Engineer: The target is a fimbrial protein from Enterobacterales, possibly a single domain of it: MKQITASAIAMSLLVLANSATANTGQVEFIGAVTDQTCNIYPEVGGLIKSTIDLGTMKTDGTGAQEVNFKLVPDTQECLEKTSASVGWQSAGFNAAGLANMKGDATGAAIELIAVNSKSANEKVTFNKQNIEFENASGIGAFEFKTKMVKSGTAAATPGTVIATASYAVAYK

The starting binder is a nanobody of 116 residues: QVQLQESGGGLVQAGGSLRLSCVASGRTESILQMVWFRQAPGKERKFVAAIFGVHTYYAESVKGRFTISRDNAKNTVHLQMNSLKPEDTAVYYCHSLDRETRPEYWGKGTQVTVSS

Predicted structure:
Amino acid sequence: MKQITASAIAMSLLVLANSATANTGQVEFIGAVTDQTCNIYPEVGGLIKSTIDLGTMKTDGTGAQEVNFKLVPDTQECLEKTSASVGWQSAGFNAAGLANMKGDATGAAIELIAVNSKSANEKVTFNKQNIEFENASGIGAFEFKTKMVKSGTAAATPGTVIATASYAVAYK
Amino acid sequence: QVQLQESGGGLVQAGGSLRLSCVASGRTESILQMVWFRQAPGKERKFVAAIFGVHTYYAESVKGRFTISRDNAKNTVHLQMNSLKPEDTAVYYCHSLDRETRPEYWGKGTQVTVSS
């Protein structure tokens, strides 16, 4: 019975149906247990920013620009730490990266890649939201690159792309 | 509220030096970052230098010639400009980012003119 082997997929769909039950919702938590505390801020091109401007992308996925940004500690003590984890959290994480949670474009997502992580050029997705950094000379800043991408094979639809993610840094 | 006042601009010969100052007043404890921008006539404002915590940042065009520094006791940020070139002619603006509400504050600017 070949339809019975599809029952494992149907069991996965039943789990999703349970998550859609009335009178329910989600709350997400983020924090860090750390050997060193400092404030950590996003930085683009020498400027501390809470918004990363990704520019524009065509509906066929061409023309997207890659933006480099860093998470920068405000103290020398944190700059000199040699081991850390950066945990990312958003309800919007999926296999393509970070979904367009609040904009009206469809078929677009945000790719987020850790550059100077222990495993270099490591993509942040719902399968791996905790990124490890290790550098015997001091990690310094946590370096990332990001751009808009098409999330499927069909053309994206025109619209805005707006997403949010939280981060926490734990020094070891 | 933060208020920013620039000073130290003027006319200088190429190869000369100027020291700009930006005095911050008001709720200065909430300032996260201080930045210098410049705007040449008919051009967009361009980043020059920034200071954040222990970090300093410079536009490629000024690295090695300009130095940003901070005097926290006087709530003042300085831009030491050495080896000035005619291309450095611009109005220089002080800019701050506030940690609590993330608003941006701008000074009124100070003119720097570098003659050949």
């Amino acid at each position: 019975m070949k339809q019975i082997t599809a029952s494992a997929i149907a069991m996965s769909l039943l789990v999703l149906a349970n998550s859609a039950t009335a009178n329910t919702g989600q709350v997400e938590f983020i924090g860090a247990v750390t050997d060193q505390t400092c404030n950590i801020y996003p930085e683009v091109g020498g400027l501390i920013k809470s918004t990363i401007d990704l520019g524009t992308m065509k509906t066929d996925g061409t023309g997207a620009q890659e933006v480099n940004f860093k998470l920068v500690p405000d103290t020398q003590e944190c700059l000199e730490k040699t081991s850390a984890s950066v945990g990312w959290q958003s309800a919007g994480f999926n296999a393509a990266g970070l979904a367009n949670m609040k904009g009206d474009a469809t078929g677009a997502a945000i790719e987020l890649i850790a550059v100077n992580s222990k495993s270099a050029n490591e993509k942040v997705t719902f399968n791996k939201q905790n990124i490890e950094f290790e550098n015997a000379s001091g990690i310094g800043a946590f370096e990332f690159k990001t751009k808009m991408v098409k999330s499927g094979t069909a053309a994206a639809t025109p619209g805005t792309v707006i997403a949010t993610a939280s981060y926490a840094v734990a020094y070891k | 509220q933060v208020q920013l006042q620039e000073s130290g601009g003027g006319l200088v010969q190429a190869g000369g030096s100027l020291r700009l100052s930006c005095v911050a007043s008001g709720r200065t404890e909430s300032i996260l970052q201080m930045v210098w921008f410049r705007q040449a006539p008919g051009k967009e404002r361009k980043f020059v230098a920034a200071i954040f915590g222990v970090h300093t940042y410079y536009a490629e065009s000024v690295k090695g010639r300009f130095t940003i520094s901070r005097d926290n006791a006087k709530n003042t940020v300085h831009l030491q400009m050495n080896s000035l070139k005619p291309e450095d002619t611009a109005v220089y603006y002080c800019h701050s980012l506030d940690r609590e509400t993330r608003p941006e504050y701008w000074g009124k600017g100070t003119q720097v003119t570098v003659s050949s």

Where do they meet?

Analyst: On target strands carrying Tyr41, Glu43, Val72 and Pro73, the neighbouring loops, and a helix bearing Leu79. The target's Gly46 to Ile48 loop lies against the binder's Leu32, Gln33, Val35, Phe37, Phe47 and Leu97, while CDR2 spans the strands. Numbering is sequential along each chain rather than by an antibody scheme. All structures and outcomes here are computed, and none is an experimental measurement.

Engineer: Take the start as the reference, meaning the best design so far. What about histidine 55 to leucine in CDR2, with arginine 102 to methionine in CDR3?

Analyst: That is a better predicted binder and becomes the reference. Leu55 gives up histidine's hydrogen bond to the target's Pro73 backbone but still lies against Val72 and Leu79, greasy partners that suit it. Met102 reaches the target's Tyr41 and Ser50, where arginine had no lasting contact. Either edit could supply the gain.

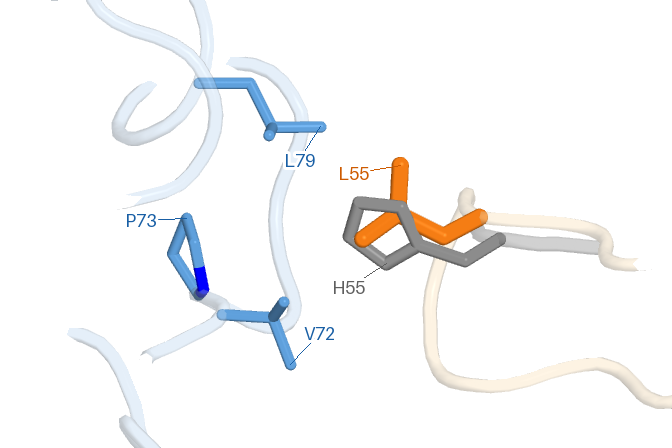
Histidine 55 to leucine beside Val72, Pro73 and Leu79, with the old side chain gray, the new one orange and target residues blue. The close-ups each come from a single predicted structure, whose polar contacts are dashed; the discussion ignores those that don't recur across predictions.

Engineer: Glutamine 33 to valine in CDR1, plus leucine 97 to tryptophan in CDR3?

Analyst: The modelled interface deteriorates sharply, and no reliable placement emerges. Gln33 hydrogen-bonds to the backbone of the target's Gly46 and Ile48, which a valine side chain cannot do. Leu97 also rests on Ile48, where tryptophan may be too bulky.

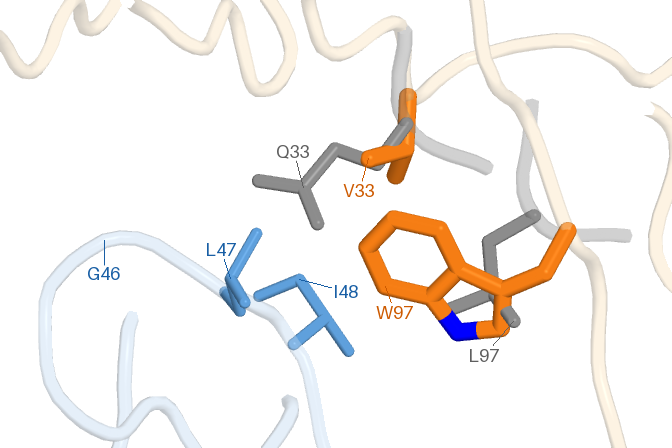
Glutamine 33 to valine and leucine 97 to tryptophan, overlaid on the reference pose near the target's Gly46, Leu47 and Ile48.

Engineer: How about phenylalanine 52 to leucine, leucine 55 to phenylalanine and arginine 99 to lysine?

Analyst: The design scores far below the reference, with its position uncertain. Phe52 in CDR2 bridges the target's Tyr41, Ile48 and Val72 to Asp74, a span leucine may not fill. A ring at 55 might crowd the target's Val72 and Leu79, whereas Arg99 only grazes Tyr41. The blame can't be apportioned.

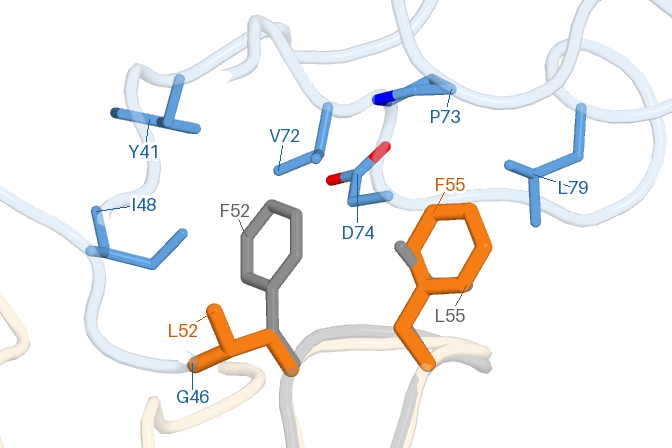
Phenylalanine 52 to leucine and leucine 55 to phenylalanine, overlaid on the reference pose by the target's Tyr41, Ile48, Val72 and Leu79.

Engineer: And phenylalanine 52 to leucine with valine 54 to tyrosine?

Analyst: This pair is expected to reduce affinity greatly. The binder finds no dependable orientation. Losing the Phe52 ring is again a suspect, but tyrosine may also overfill the space Val54 occupies against the target's Thr75 and Gln76.

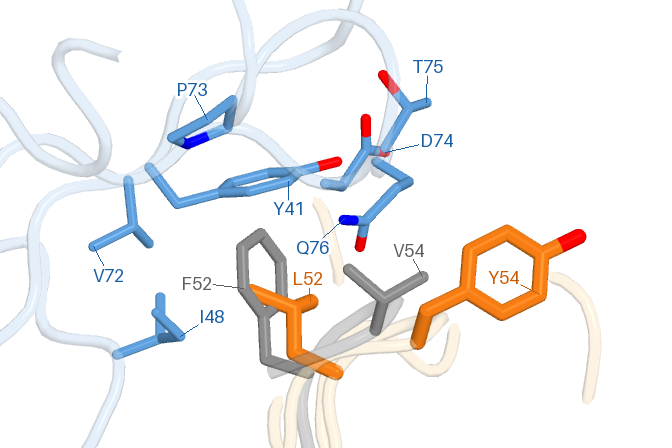
Phenylalanine 52 to leucine and valine 54 to tyrosine, with the target's Tyr41, Ile48, Asp74, Thr75 and Gln76.

Engineer: What does threonine 101 to serine do in CDR3?

Analyst: It is predicted to be harmless, scoring about level with the reference, which stays. Neither residue holds a contact with the target, so the missing methyl group presumably matters little.

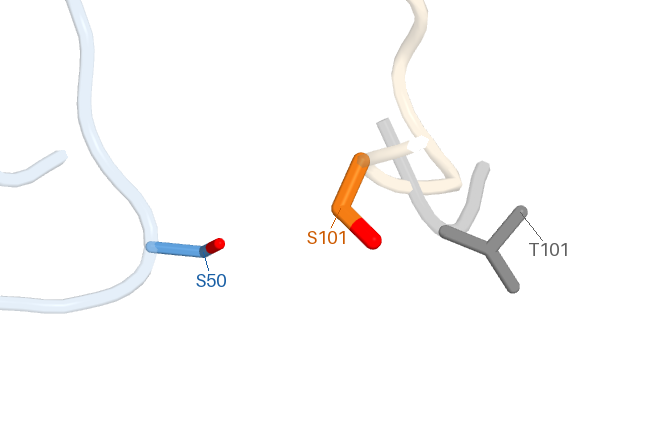
Threonine 101 to serine, shown with the target's Ser50.

Engineer: Glycine 53 to arginine, in CDR2?

Analyst: That makes a poorer predicted binder. Glycine only brushes the target's Asp74, while arginine leans on it and forms a salt bridge, so the contacts don't explain the loss. Perhaps the loop needs glycine's backbone freedom, or the charge pair doesn't repay the cost of shedding water.

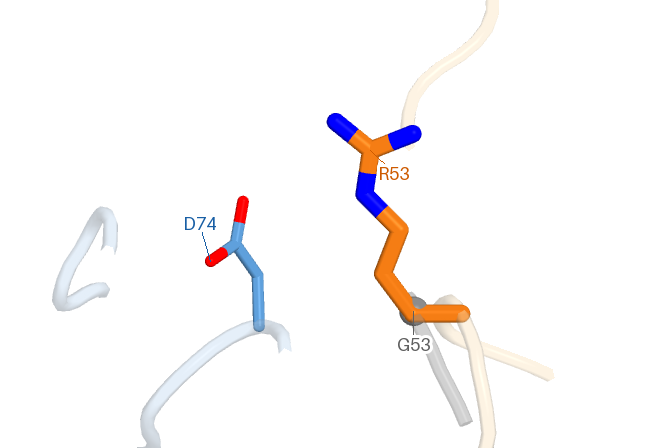
Glycine 53 to arginine next to the target's Asp74.

Engineer: What about methionine 102 to tryptophan with proline 103 to glutamate?

Analyst: The modelled interface improves, and this becomes the reference. Trp102 keeps methionine's contacts with the target's Tyr41 and Ser50 and adds Ile48 and Lys49. Its broad ring is the likelier cause, since position 103 stays off the target, though replacing proline could also reshape CDR3.

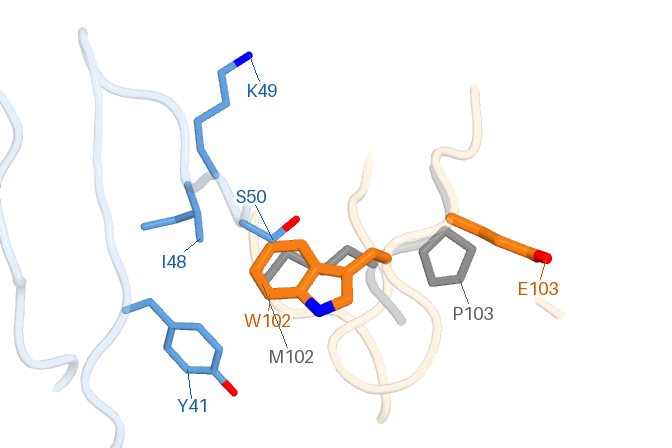
Methionine 102 to tryptophan and proline 103 to glutamate, with the target's Tyr41, Ile48, Lys49 and Ser50.

Engineer: Leucine 55 to valine and tyrosine 57 to leucine, both in CDR2?

Analyst: Together they are predicted to be very harmful, leaving no trustworthy pose. Valine may fall short of the target's Val72 and Leu79, and leucine lacks the flat face that Tyr57 lays over the target's Glu43 and Gly46.

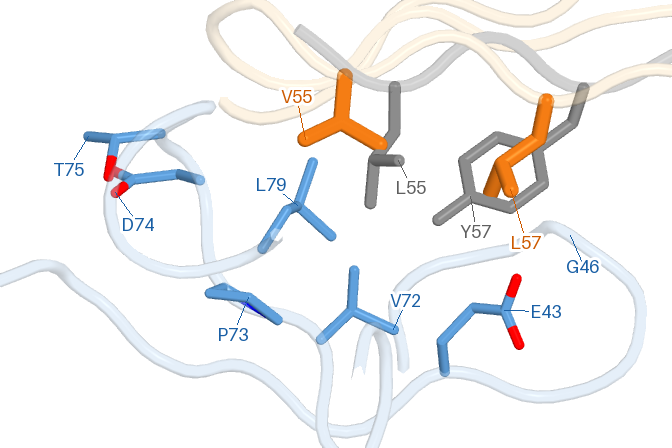
Leucine 55 to valine and tyrosine 57 to leucine near the target's Glu43, Gly46, Val72 and Leu79.

Engineer: Suppose it's leucine 55 to arginine and tryptophan 102 to methionine.

Analyst: That scores well below the reference. Arg55 still meets the target's Val72 and Leu79, but brings a charge to a nonpolar patch. Met102 loses the target's Tyr41 and only skims Ile48, Lys49 and Ser50. Both edits plausibly cost something.

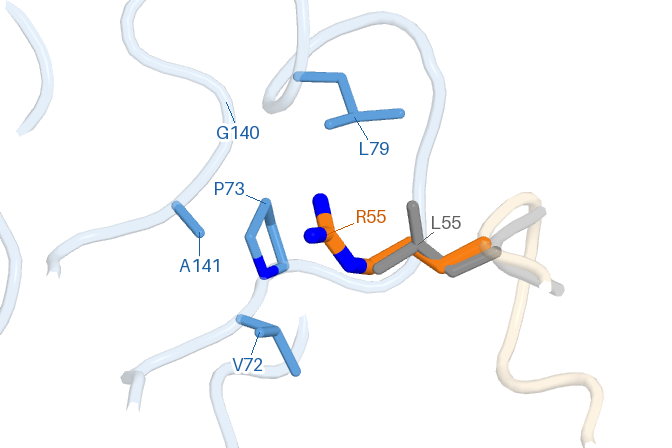
Leucine 55 to arginine beside the target's Val72, Pro73 and Leu79.

Engineer: Glutamine 33 to tryptophan, valine 54 to arginine and tyrosine 57 to glutamine?

Analyst: The result is a much poorer predicted binder, with no settled placement. Tryptophan is unlikely to reproduce Gln33's bonds to the target's loop backbone, and glutamine removes the ring over Glu43 and Gly46. Arginine might also disturb the backbone hydrogen bond between the binder's Val54 and the target's Asp74.

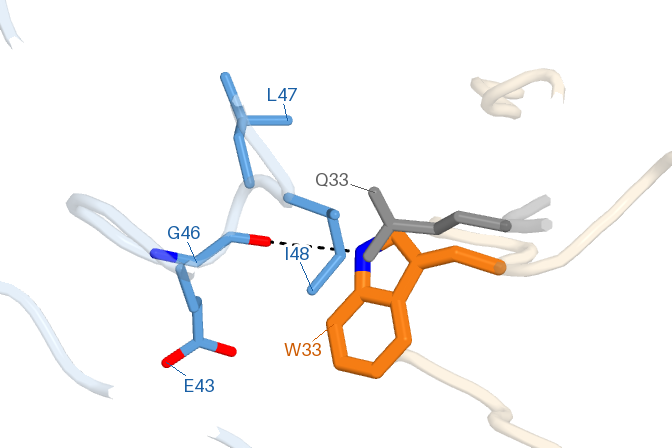
Glutamine 33 to tryptophan by the target's Glu43, Gly46, Leu47 and Ile48.

Engineer: How do valine 54 to isoleucine and leucine 97 to aspartate fare?

Analyst: They are expected to reduce affinity. Ile54 keeps the target's Gln76 and picks up Leu79, but loses Thr75 and the backbone bond to Asp74. Asp97 hardly reaches the target's Ile48, and a carboxylate is a poor substitute for leucine against that hydrocarbon. Either could be responsible.

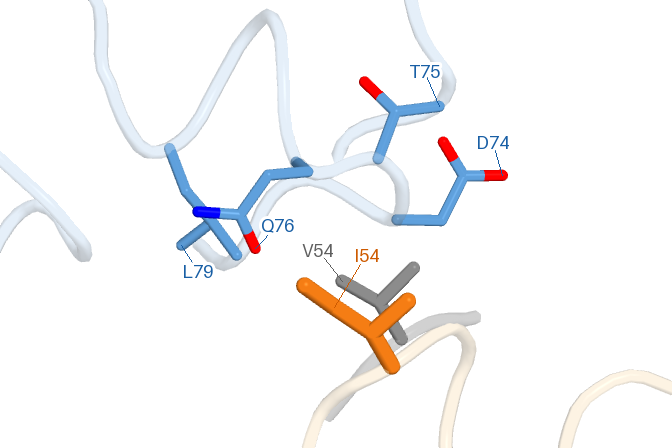
Valine 54 to isoleucine with the target's Asp74, Thr75, Gln76 and Leu79.

Engineer: Phenylalanine 52 to glycine, with glycine 53 to glutamine?

Analyst: Here the modelled interface deteriorates badly. Gly52 retains none of the ring's contacts with the target's Tyr41, Ile48, Val72 and Asp74. Gln53 does rest on Asp74, but the binder's Val54 loses its backbone bond there, suggesting that CDR2 shifts.

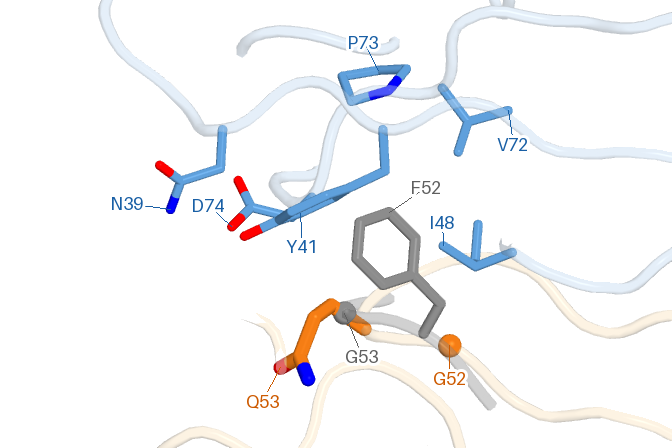
Phenylalanine 52 to glycine and glycine 53 to glutamine among the target's Tyr41, Ile48, Val72 and Asp74.

Engineer: And phenylalanine 52 to glycine with tyrosine 57 to glutamate?

Analyst: This design also falls far below the reference in score. Position 52 again loses its hold. Glu57 stays on the target's Glu43 and Gly46 and forms a salt bridge with Lys70, but sits near Glu43's like charge. The binder's Val54 trades its backbone bond for packing against the target's Asp74 and Leu79, and Trp102 lets go of Tyr41, so the disturbance seems to spread.

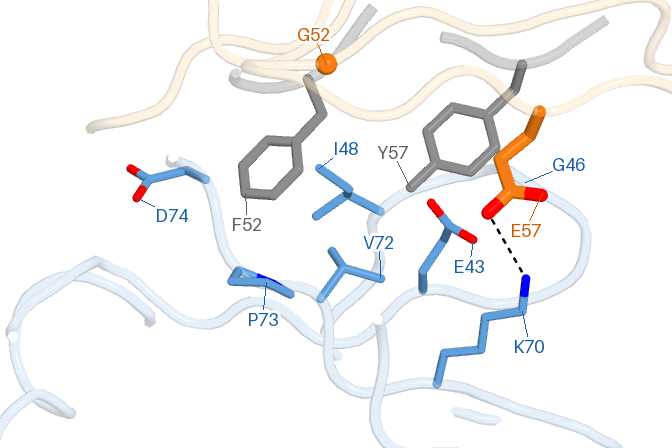
Tyrosine 57 to glutamate and phenylalanine 52 to glycine, with the target's Glu43, Gly46, Ile48, Lys70 and Val72.

Engineer: Tyrosine 57 to glutamine, leucine 97 to tyrosine and arginine 99 to histidine?

Analyst: A large drop in affinity is expected, and the pose becomes unreliable. The ring at 57 is gone, and Tyr97 may crowd the target's Ile48. Arg99 only grazes the target's Asn39 and Tyr41, making its replacement a weaker suspect.

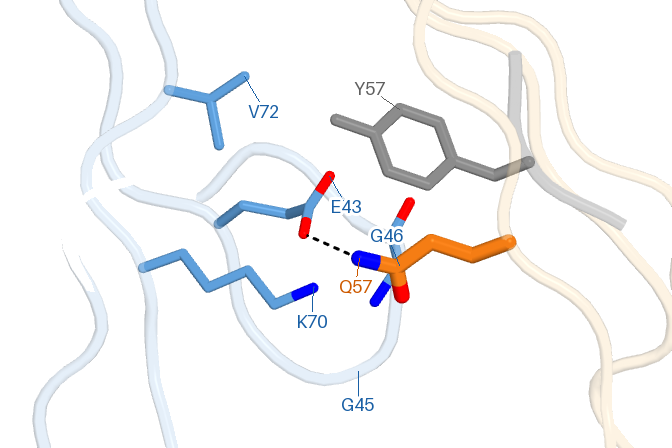
Tyrosine 57 to glutamine near the target's Glu43, Gly46, Lys70 and Val72.

Engineer: What of leucine 32 to tryptophan in CDR1, with phenylalanine 52 to lysine?

Analyst: The combination is predicted to be severely harmful, with no convincing arrangement. Both original residues press on the target's Tyr41 and Ile48. Tryptophan could overpack that patch, while lysine would bring a charge onto it.

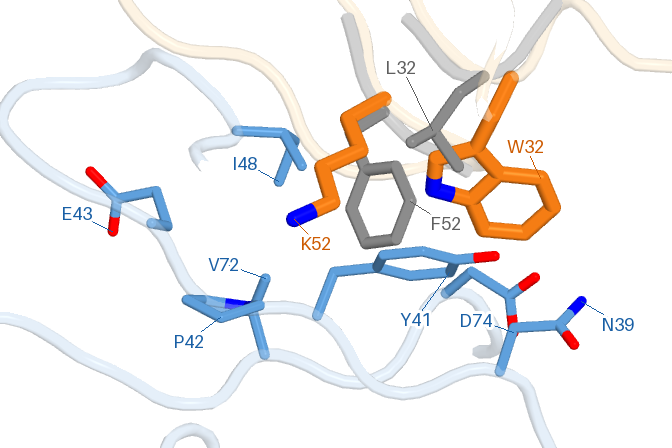
Phenylalanine 52 to lysine and leucine 32 to tryptophan, overlaid on the reference pose by the target's Tyr41, Ile48, Val72 and Asp74.

Engineer: In CDR3, arginine 99 to lysine, glutamate 100 to glycine and threonine 101 to serine?

Analyst: That scores above the reference and replaces it. The contacts offer no explanation: Lys99 just brushes the target's Tyr41, losing arginine's faint touch on Asn39, and positions 100 and 101 stay clear. Serine alone made little difference earlier, so altered loop flexibility or charge from the other edits is one possibility.

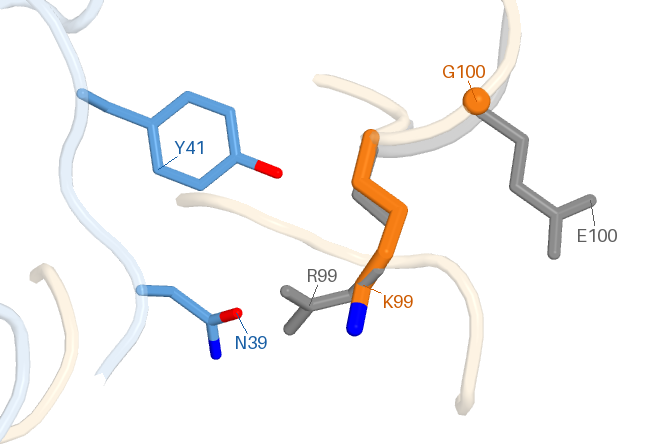
Arginine 99 to lysine and glutamate 100 to glycine, with the target's Asn39 and Tyr41.

Engineer: Tyrosine 57 to tryptophan?

Analyst: It is expected to enhance affinity, and becomes the reference. Trp57 still covers the target's Glu43 and Gly46 and extends to Val72, while the binder's Phe52 gains contact with the target's Asn39. This edit stands alone, so it earns the credit, probably because the larger ring covers more surface.

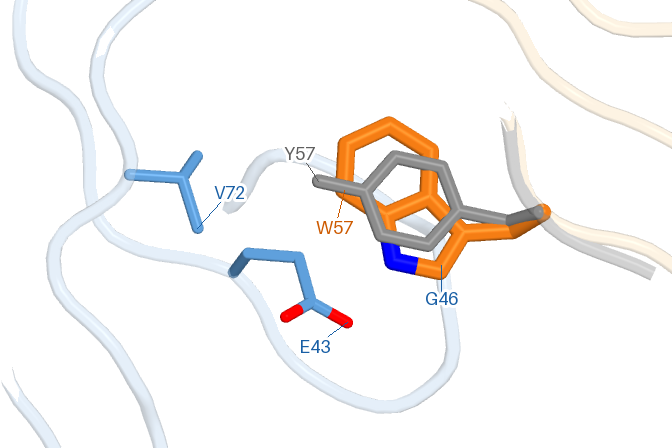
Tyrosine 57 to tryptophan against the target's Glu43, Gly46 and Val72.

Engineer: Which design comes out best overall?

Analyst: That one, a far better predicted binder than the start, with a confidently modelled interface. It carries Leu55, Trp57, Lys99, Gly100, Ser101, Trp102 and Glu103: QVQLQESGGGLVQAGGSLRLSCVASGRTESILQMVWFRQAPGKERKFVAAIFGVLTWYAESVKGRFTISRDNAKNTVHLQMNSLKPEDTAVYYCHSLDKGSWEEYWGKGTQVTVSS

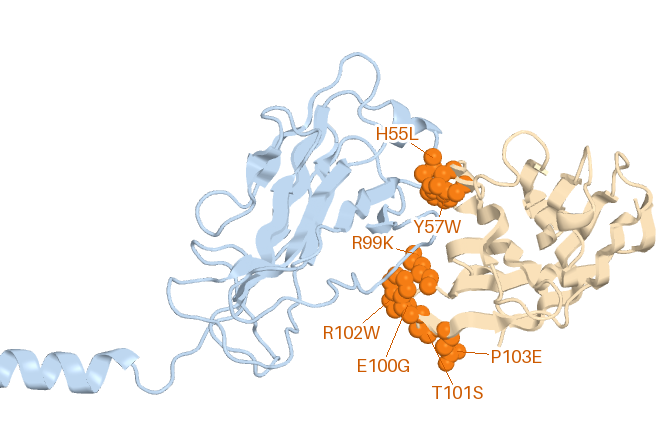
The final complex, with the target pale blue, the binder pale orange and side chains that differ from the start as orange spheres.

Engineer: So what does this target want from a binder?

Analyst: The predictions favor broad, mostly nonpolar coverage anchored by hydrogen bonds to its backbone. That means binder Phe52 between the target's Tyr41, Ile48 and Val72, Trp57 over Glu43 and Gly46, and Trp102 along Tyr41 and Ile48 to Ser50. Binder leucines suit 32 and 97, against Ile48, and 55, against Val72 and Leu79. The binder's Val35, Phe37 and Phe47 cover the target's Leu47, though they are never varied. Binder Gln33 bonds to the backbone of Gly46 and Ile48, and Val54 to that of Asp74, with glycine preferred to arginine at 53.

They disfavor losing the rings at binder positions 52 and 57, adding bulk at 32, 33, 54 or 97, and putting charges on the nonpolar patches. Most of those warnings rest on combined edits, so they are tentative for any one position. Neither design that gains a salt bridge comes out ahead, so the predictions favor preserving packing and backbone bonds over adding charge pairs.